A phenylalanine on a helix near the end of the chain is the most distinctive residue of this site, a broad aromatic face against which several binder side chains can lean. It belongs to a sodium-independent anion transporter from Rhodobacterales, and the sequence used here may be a single domain of that protein. All structures and binding outcomes described here are computed, and none comes from an assay.

Target: MQTDPIVLNLRIDQSLYFANAQFLEDYIYDRIVDDTRLKNVVLMCSAVNEIDLSALEALELINIRLKELGITLSLSEVKGPVMDQLDRSHLVEHLTGSIYLSQYDAFRALSQPSVSGVAAQD

Starting design, a 69-residue minibinder: QSLRLYVFRVPLPLPDGDDDDEDERLLQYLAQMPQTFYYVDDDDGEEEEPDEEFLQEFIEEFLQQYLQQ

Predicted starting complex, target first:
Amino acid sequence: MQTDPIVLNLRIDQSLYFANAQFLEDYIYDRIVDDTRLKNVVLMCSAVNEIDLSALEALELINIRLKELGITLSLSEVKGPVMDQLDRSHLVEHLTGSIYLSQYDAFRALSQPSVSGVAAQD
Amino acid sequence: QSLRLYVFRVPLPLPDGDDDDEDERLLQYLAQMPQTFYYVDDDDGEEEEPDEEFLQEFIEEFLQQYLQQ
């Protein structure tokens, strides 16, 4: 049996709007049901130029649902204008993971044990 | 507009305390990434293999991030 935690990495290929955020939401939830080893989800945002208000609300719900299951949500490679949009929402302050500058930074952080000891990893 | 998700999974082994080598973890990450790399579109939901050029560009970009840190 594979006991190592799994990071699910999703590169989003365009801007997020309500309708396509529902697809993202459904995809993530189906993956969690199918694989109980998933402990981290990283959304790679290098191709995301805009997130509308409804999509921001969808991301907040994803974060909450993943938190209930002990799964962290992180973002990587967020562009400045999108970061400004995120800052206007409650997502950043409630995000269970981090916003990484690069995917390599996300790899580094998630491949090392936390110095403070993340409860889900203990 | 259609949404495409490029997806890959990487198991991250927990360090056991006797040999914690970041280079080994990087090599495992790079080995696992292509083996689980797929895309899915929101119109039919079927997972498909990305073209080889896209995968190579993705890996090269990741390596550049490593080299520039």
């Amino acid at each position: 049996m594979q006991t190592d935690p799994i990071v699910l990495n999703l590169r989003i290929d365009q801007s997020l709007y309500f309708a396509n955020a529902q697809f993202l939401e459904d995809y993530i939830y189906d993956r969690i049901v199918d694989d109980t080893r998933l402990k981290n989800v990283v959304l790679m945002c290098s191709a995301v130029n805009e997130i509308d208000l409804s999509a921001l609300e969808a991301l907040e719900l994803i974060n909450i649902r993943l938190k209930e299951l002990g799964i962290t949500l992180s973002l990587s490679e967020v562009k400045g204008p999108v970061m400004d949009q995120l800052d206007r929402s409650h997502l950043v302050e409630h995000l269970t993971g981090s916003i990484y500058l690069s995917q390599y930074d996300a790899f580094r952080a998630l491949s090392q044990p936390s110095v403070s000891g993340v409860a889900a990893q203990d | 507009q259609s949404l495409r998700l490029y997806v890959f999974r990487v198991p991250l082994p927990l360090p056991d305390g006797d040999d914690d080598d970041e280079d080994e973890r990087l090599l495992q990450y790079l080995a696992q990434m292509p083996q689980t790399f797929y895309y899915v579109d929101d119109d039919d939901g079927e997972e498909e293999e990305p073209d080889e050029e896209f995968l190579q560009e993705f890996i090269e970009e990741f390596l550049q991030q490593y080299l520039q840190q």

That phenylalanine is target F107. The binder pairs its first strand with the target strand running through V7, N9 and R11, and lays two helices against target Q103, Y104 and F107. On the other side of the paired strands, it meets target F23 and Y27. Each variant is made from the incumbent, the best design so far, and judged against it. Edits always refer to the binder, and target residues are marked as such.

The first variant carries P11N, P13N and R25S. In the binder's first strand, P11 rests on target I6, while P13, in the following loop, grazes target D4. Binder R25, in the first helix, lies against target F107 and S111 and hydrogen-bonds to the latter's backbone. Grafting these edits onto the incumbent loosens its predicted grip. Both asparagines only brush the target, and the serine makes no lasting contact, probably because it lacks arginine's reach.

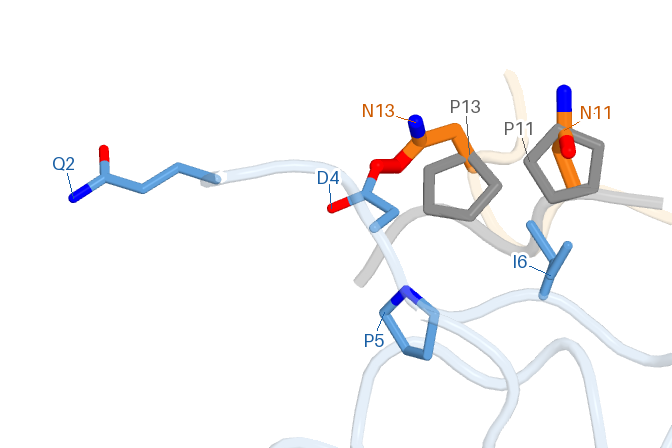
P11N and P13N beside target D4, P5 and I6, with old side chains gray, new ones orange and target residues blue. Each close-up shows one of several predicted models, with close polar atoms joined by dashes; the text follows the consensus of the predictions, so the two can differ.

Next come R9T, V10I and F58Y. On the strand, binder R9 touches target I6 and L8 near the like-charged target R31, and binder V10 pairs with the backbone of target V7. Binder F58, in the second helix, covers target R11 and M44. Against the incumbent, predicted binding is weaker. The strand contacts survive and the charge repulsion disappears, but the tyrosine leaves target R11, and binder R25 slips off the target helix. No single cause stands out.

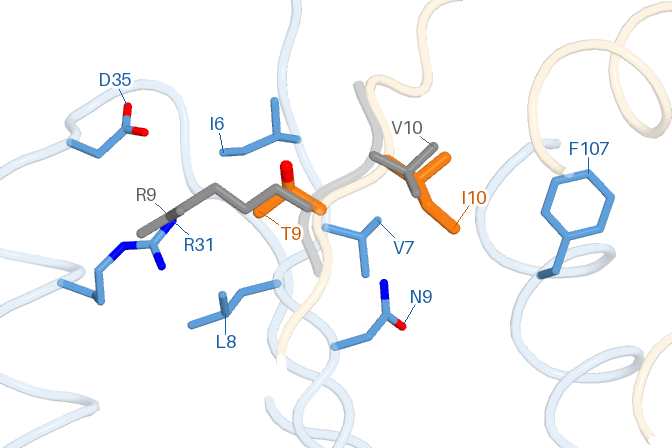
R9T and V10I with target I6, V7, L8, R31 and D35.

Another variant combines Y6L, D20N and F54Y. Binder Y6 pairs with the backbone of target R11, and F54 packs against that arginine from the second helix. Binder D20, in a loop, skims target Q112. After these edits, the binder is expected to bind far more loosely. Yet the leucine keeps the pairing and the new tyrosine hydrogen-bonds to target R11. Binder F8 does leave target M44, but the contacts hardly explain so large a drop.

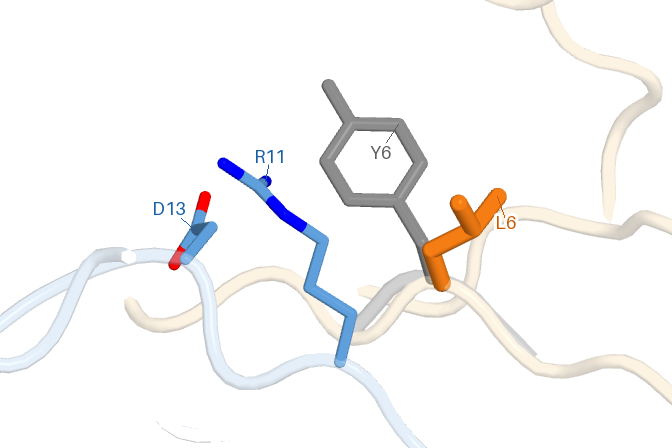
Y6L with target R11 and D13.

F8Y, L12I and Y66F are tried together. Binder F8, in mid-strand, hydrogen-bonds through its backbone to target N9 and rests on target N9 and M44. Just past the strand, binder L12 pairs with target P5 and nestles among target V7, L110 and S111. In the second helix, binder Y66 lies on target Y104. Bearing these substitutions, the binder is predicted to bind far less strongly. No reliable placement emerges, so the loss cannot be traced to any one of these conservative edits.

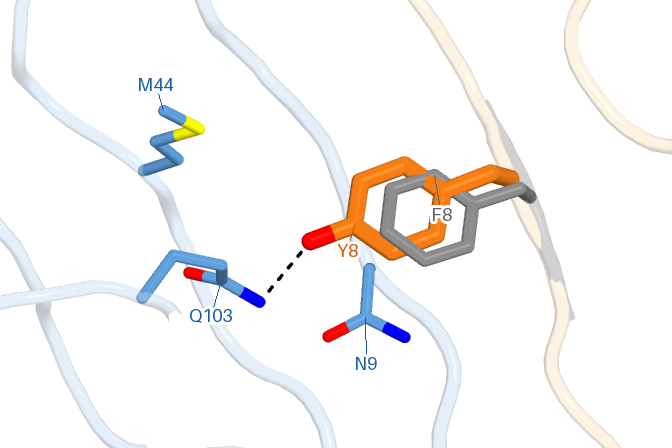
F8Y with target N9, M44 and Q103.

Y6E and F8L alter the strand residues facing target R11 and N9. They come with E22M in the first helix, where the glutamate hydrogen-bonds to target Y104 and touches target R108. With these in place, modelled binding is much worse, and the binder's position is uncertain. Removing two aromatic residues, both good strand formers, may undermine the pairing.

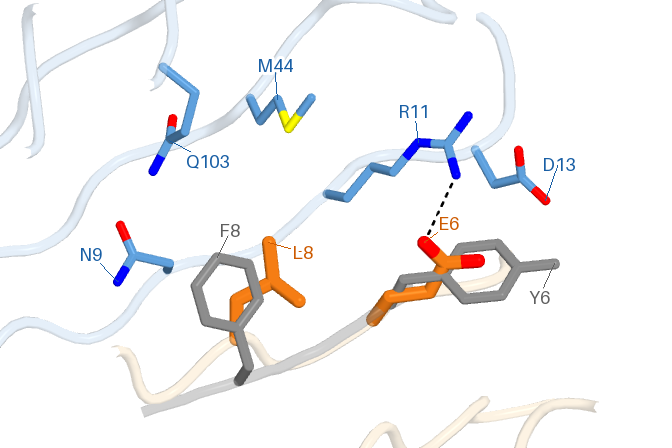
F8L and Y6E with target N9, R11, D13 and M44.

The same binder Y6 and E22 change again in a variant bearing Y6G, E22Q and D42Y, the last at a loop residue that touches target F23. Grafting on this set slackens the computed hold. The glycine still pairs with target R11, and the tyrosine spreads over target A19, N20 and F23, but the glutamine loses the bond to target Y104. That loss and the flexibility of glycine could outweigh the added packing.

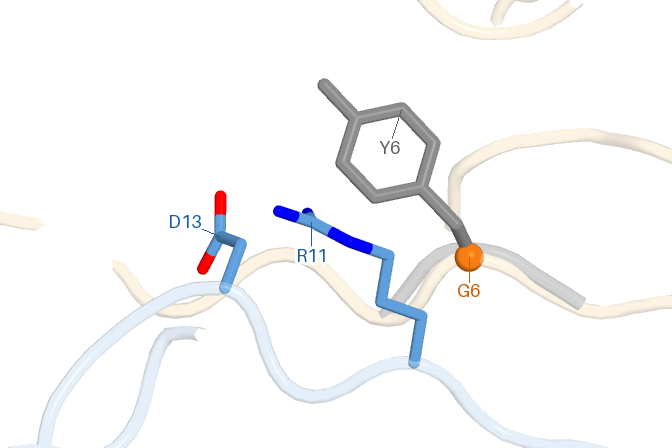
Y6G with target R11 and D13.

L12I returns, now with L26V and D42E. Binder L12 sits among target V7, L110 and S111, binder L26 leans on target F107 from the first helix, and binder D42 meets target F23. Compared with the incumbent, predicted binding is stronger. The isoleucine keeps the leucine's contacts and adds target F107, the valine stays on that ring, and the longer glutamate reaches target N20. Binder R9 also forms a salt bridge with target D35. A snugger fit is a plausible reason, though the credit is shared. All three edits carry forward in the new incumbent.

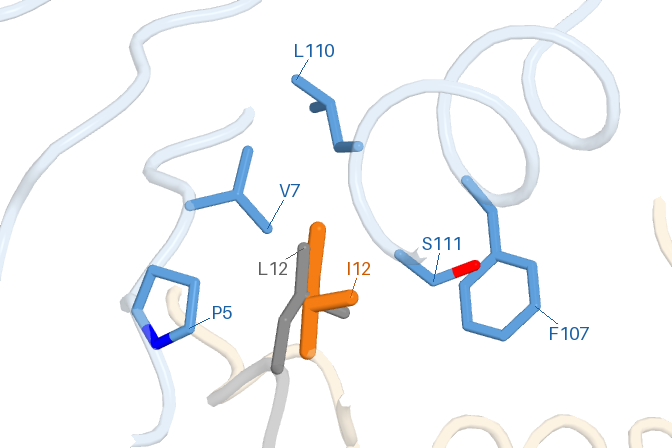
L12I with target P5, V7, F107, L110 and S111.

The following variant has E22D, Y38I and F58L. In the incumbent, binder E22 hydrogen-bonds to target Y104, binder Y38 on the second strand hydrogen-bonds to target Y27, and binder F58 packs against target M44 and Q103. After the edits, binding is expected to be looser. The aspartate loses steady contact, and the isoleucine and leucine only graze the target. All three side chains are shorter than before and seem to fall short of their partners.

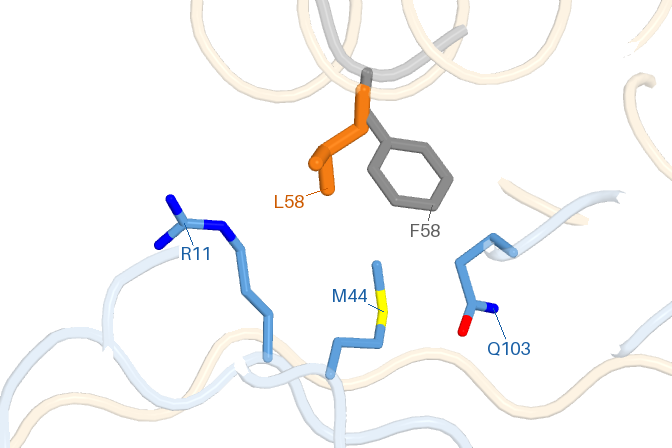
F58L with target R11, M44 and Q103.

F8R, R9F and E42M come next. Binder F8 rests on target N9 and M44, binder R9 touches target I6 and bridges to target D35, and binder E42 lies on target N20 and F23. So substituted, the binder is predicted to bind far less strongly, and it finds no dependable orientation. One possible cause is that the new arginine brings positive charge close to target R11.

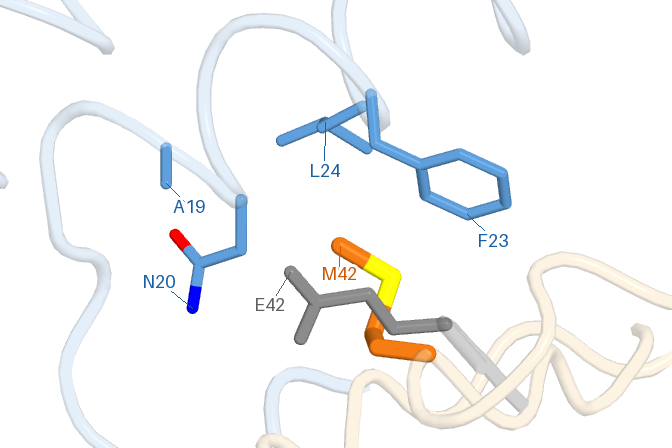
E42M with target A19, N20, F23 and L24.

R9F, again replacing the partner of target D35, is also tried with V7R and D18L. Binder V7 sits on target L10 and Y27, while binder D18, in a loop, has no steady partner. With these in place, modelled binding is much worse. The binder shifts, losing its backbone pairing with target V7 and P5. The new arginine lies near target R31, the phenylalanine barely meets target N9, and the leucine stays free. Charge repulsion and the lost salt bridge may together dislodge the strand.

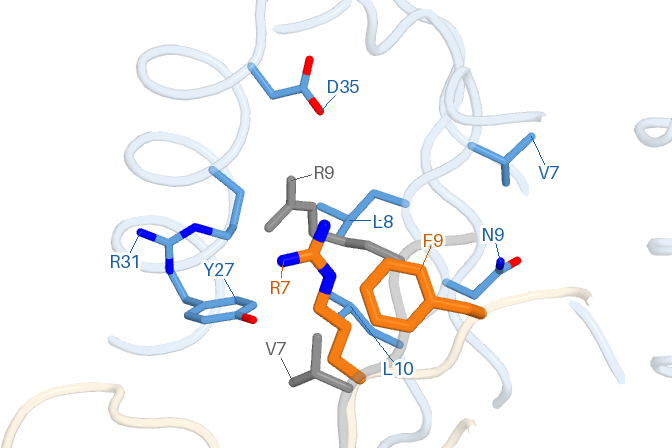
V7R and R9F with target L8, N9, L10, Y27, R31 and D35.

A further variant joins F8Y to L14A and V26E. Binder F8 covers target N9 and M44, binder L14 in the loop touches target P5 and S111, and binder V26 meets target F107. Grafting these onto the incumbent weakens its predicted grip. The tyrosine hydrogen-bonds to target Q103, and the glutamate bonds to target Y104 and R108. The alanine, however, only brushes target P113, and binder I12 loses target F107 and L110. The new polar bonds apparently do not repay the lost nonpolar packing.

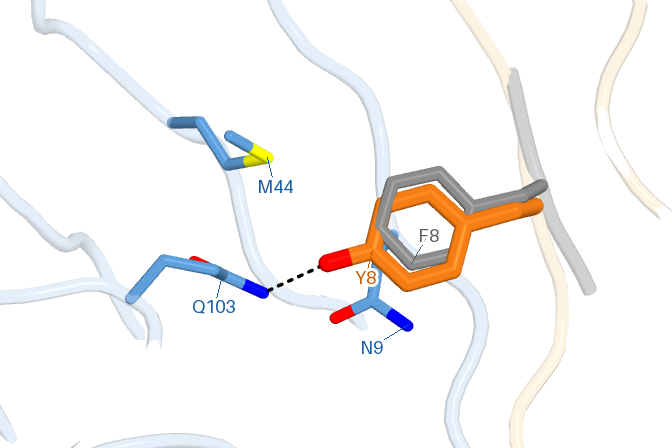
F8Y with target N9, M44 and Q103.

Q1H, Y6E and F8N change the binder's first residue, which skims target Q14, and the aromatic residues lying on target R11 and N9. Relative to the incumbent, computed binding is far weaker, with no trustworthy placement. As with the earlier Y6E and F8L, the strand may suffer from losing both rings.

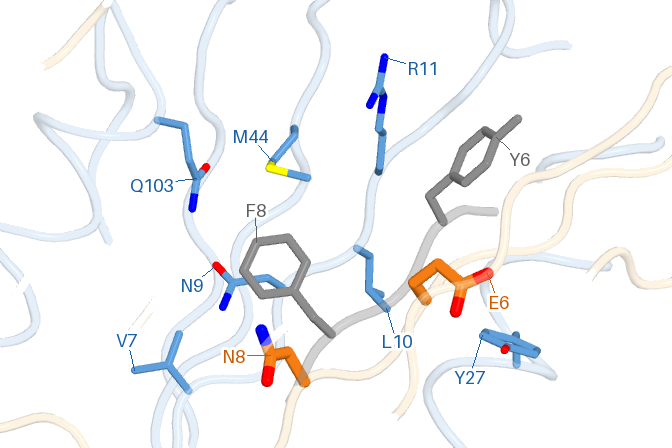
F8N and Y6E with target N9, R11, M44 and Q103.

Q1M, L3K and R25T follow. Binder Q1 grazes target Q14, binder L3 just before the strand packs against target Q14, N20 and F23, and binder R25 hydrogen-bonds to target S111. After these edits, far looser binding is expected, and the binding mode is unresolved. Lysine may be a poor substitute for leucine beside an aromatic ring, and threonine may be too short to reach the target helix.

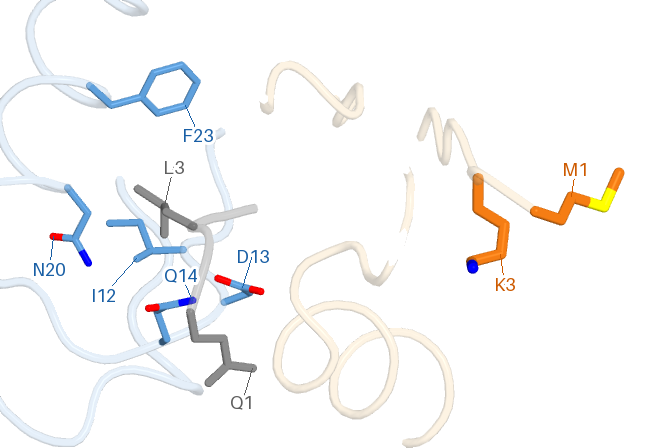
L3K and Q1M near target Q14, N20 and F23, with the variant laid onto the incumbent's pose.

F8Y is then combined with P11R and P15A. Binder F8 lies on target N9 and M44, binder P11 on target I6, and binder P15, in the loop, on target P113. Bearing these substitutions, the binder is predicted to bind far more strongly. The tyrosine trades target M44 for a hydrogen bond to target Q103. The arginine keeps target I6 and forms a salt bridge with target D4. The alanine, which has the backbone NH that proline lacks, pairs with target S111, and binder L14 spreads onto target Q2 and T3. Since F8Y also appears in two weaker variants, the gain probably depends on securing this loop. This variant becomes the incumbent, with all three edits retained.

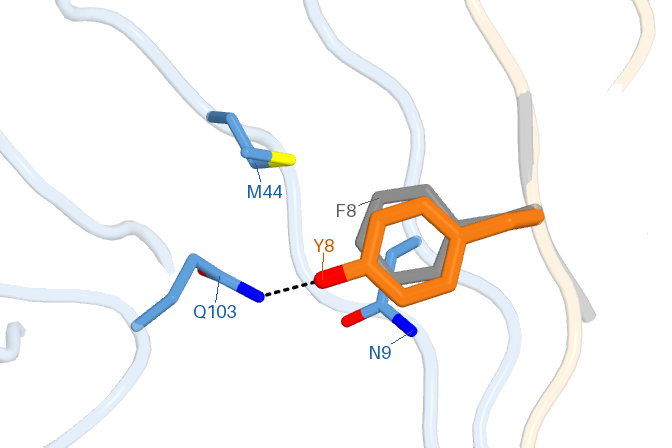
F8Y with target N9, M44 and Q103.

R9M replaces the binder arginine that touches target I6 and bridges to target D35, while D16G and D18N alter loop residues without steady partners. With these in place, modelled binding is about the same, and the incumbent stays. The methionine packs against target I6 and L38, and the loop residues remain free. Nonpolar contact seems able to stand in for this salt bridge.

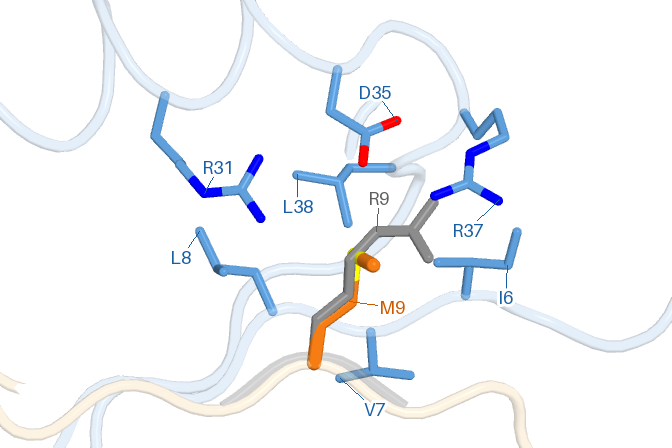
R9M with target I6, D35 and L38.

Another set comprises A15V, D41V and F58H. Binder A15 pairs with the backbone of target S111, binder D41 on the second strand brushes target F23, and binder F58 covers target R11 and M44. Grafting them on greatly loosens the predicted grip, leaving no credible placement. A branched valine might crowd the loop, or histidine might be too polar against methionine, but neither idea can be checked here.

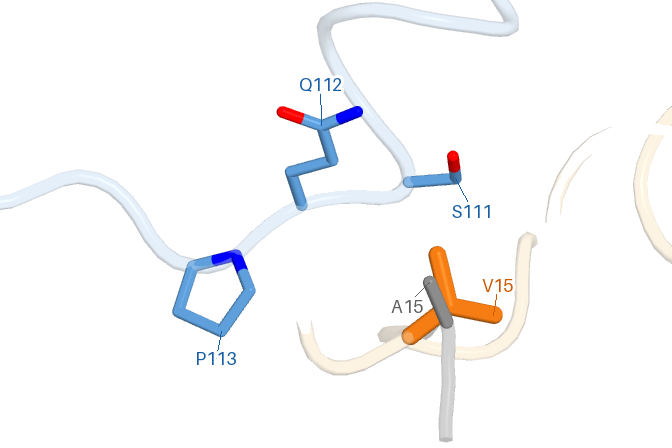
A15V with target S111, Q112 and P113.

Y8F, L14M and F58Y are tested together. Binder Y8 hydrogen-bonds to target Q103, binder L14 touches target Q2 through P5 as well as S111 and P113, and binder F58 lies on target R11 and M44. Against the incumbent, predicted binding is weaker. The phenylalanine regains target M44 but cannot make the hydroxyl's bond. The methionine lets go of target Q2 and T3, and the new tyrosine leaves target R11 for Q103. Each loss may contribute.

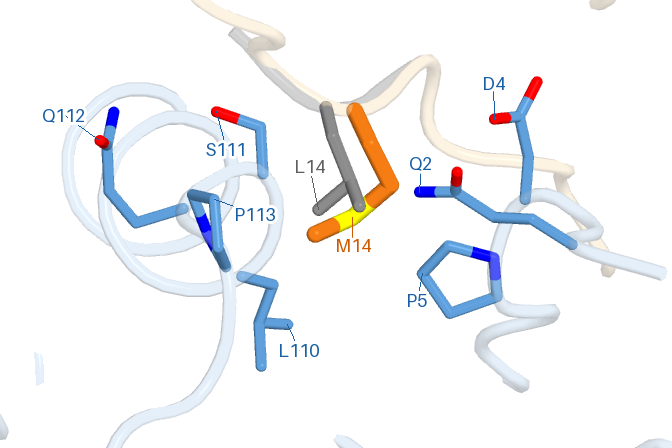
L14M with target Q2, D4, P5, S111, Q112 and P113.

R11P, I12R and E22M alter the binder arginine that bridges to target D4, the isoleucine tucked among target V7, F107, L110 and S111, and the glutamate bonded to target Y104. After these edits, the binder is expected to bind more loosely. The proline grazes target P5, and the new arginine packs only on that residue, without the backbone pairing. The methionine touches target F107, R108 and Q112 but loses the hydrogen bond. A charged side chain probably cannot serve in the nonpolar niche that isoleucine fills.

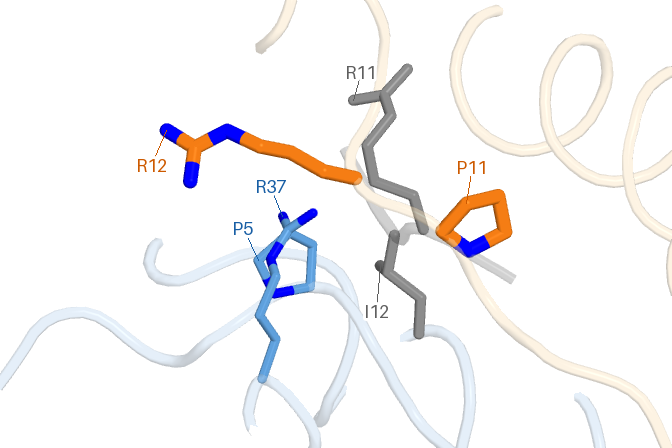
I12R and R11P near target P5 and R37, with the old binder laid onto the new pose.

Q1N, P34A and Y66F change a binder residue skimming target Q14, a first-helix residue with no steady contact, and the ring lying on target Y104. Bearing them, the binder is predicted to bind with essentially unchanged strength, and the incumbent stands. Contacts at all three positions are as before, which suggests that the hydroxyl of binder Y66 matters little.

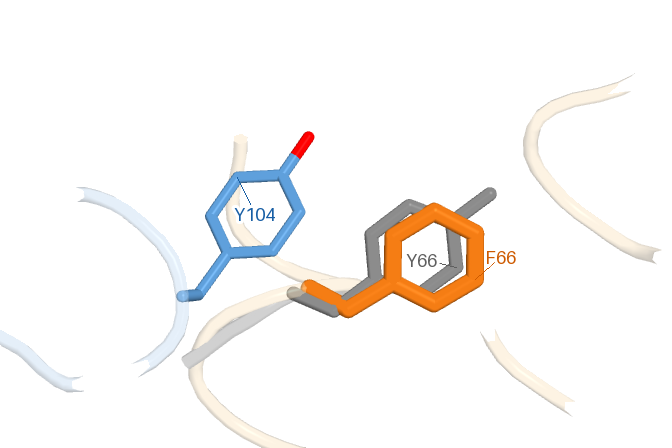
Y66F with target Y104.

The best design overall carries F8Y, P11R, L12I, P15A, L26V and D42E. It is predicted to bind far better than the starting design, and its interface is modelled with confidence.

Final design: QSLRLYVYRVRIPLADGDDDDEDERVLQYLAQMPQTFYYVDEDDGEEEEPDEEFLQEFIEEFLQQYLQQ

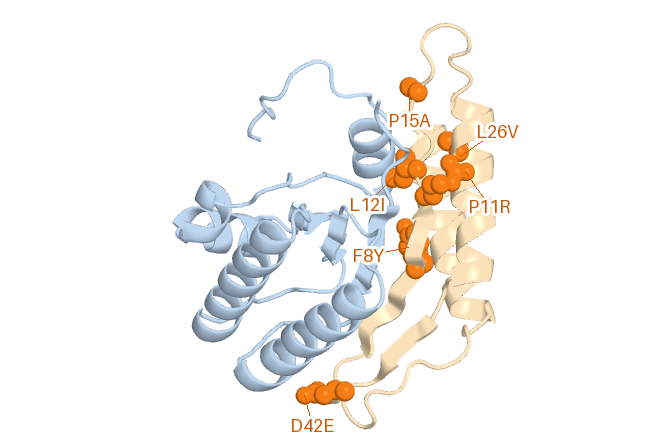
The whole final complex, with the target pale blue, the binder pale orange and side chains that differ from the start as orange spheres.

The predictions favor a binder that extends the target's sheet through backbone pairing at binder positions 4, 6, 8, 10 and 12, with a further backbone bond from alanine at 15 to target S111. Along this stretch they favor nonpolar residues at 3, 5 and 7 toward target N20, F23 and Y27, and aromatic residues at 6 and 8, where tyrosine at 8 can reach target Q103. Arginine at 11 complements target D4, isoleucine at 12 fills the niche beside target F107, and leucine at 14 spans both ends of the target chain. From the binder's helices, they favor glutamate at 22 for target Y104, arginine at 25 for target S111, valine at 26 and aromatic residues at 29 and 62 against target F107, and phenylalanine at 58 over target R11 and M44.

Binder position 9 appears to accept arginine or methionine, and position 66 either tyrosine or phenylalanine. The predictions disfavor variants that strip the strand of its rings, put positive charge at binder positions 3, 7, 8 or 12, or shorten the side chains at 14, 22, 25 or 58. Because the edits come in groups, these preferences are inferences, and they hold most firmly for the combinations tried.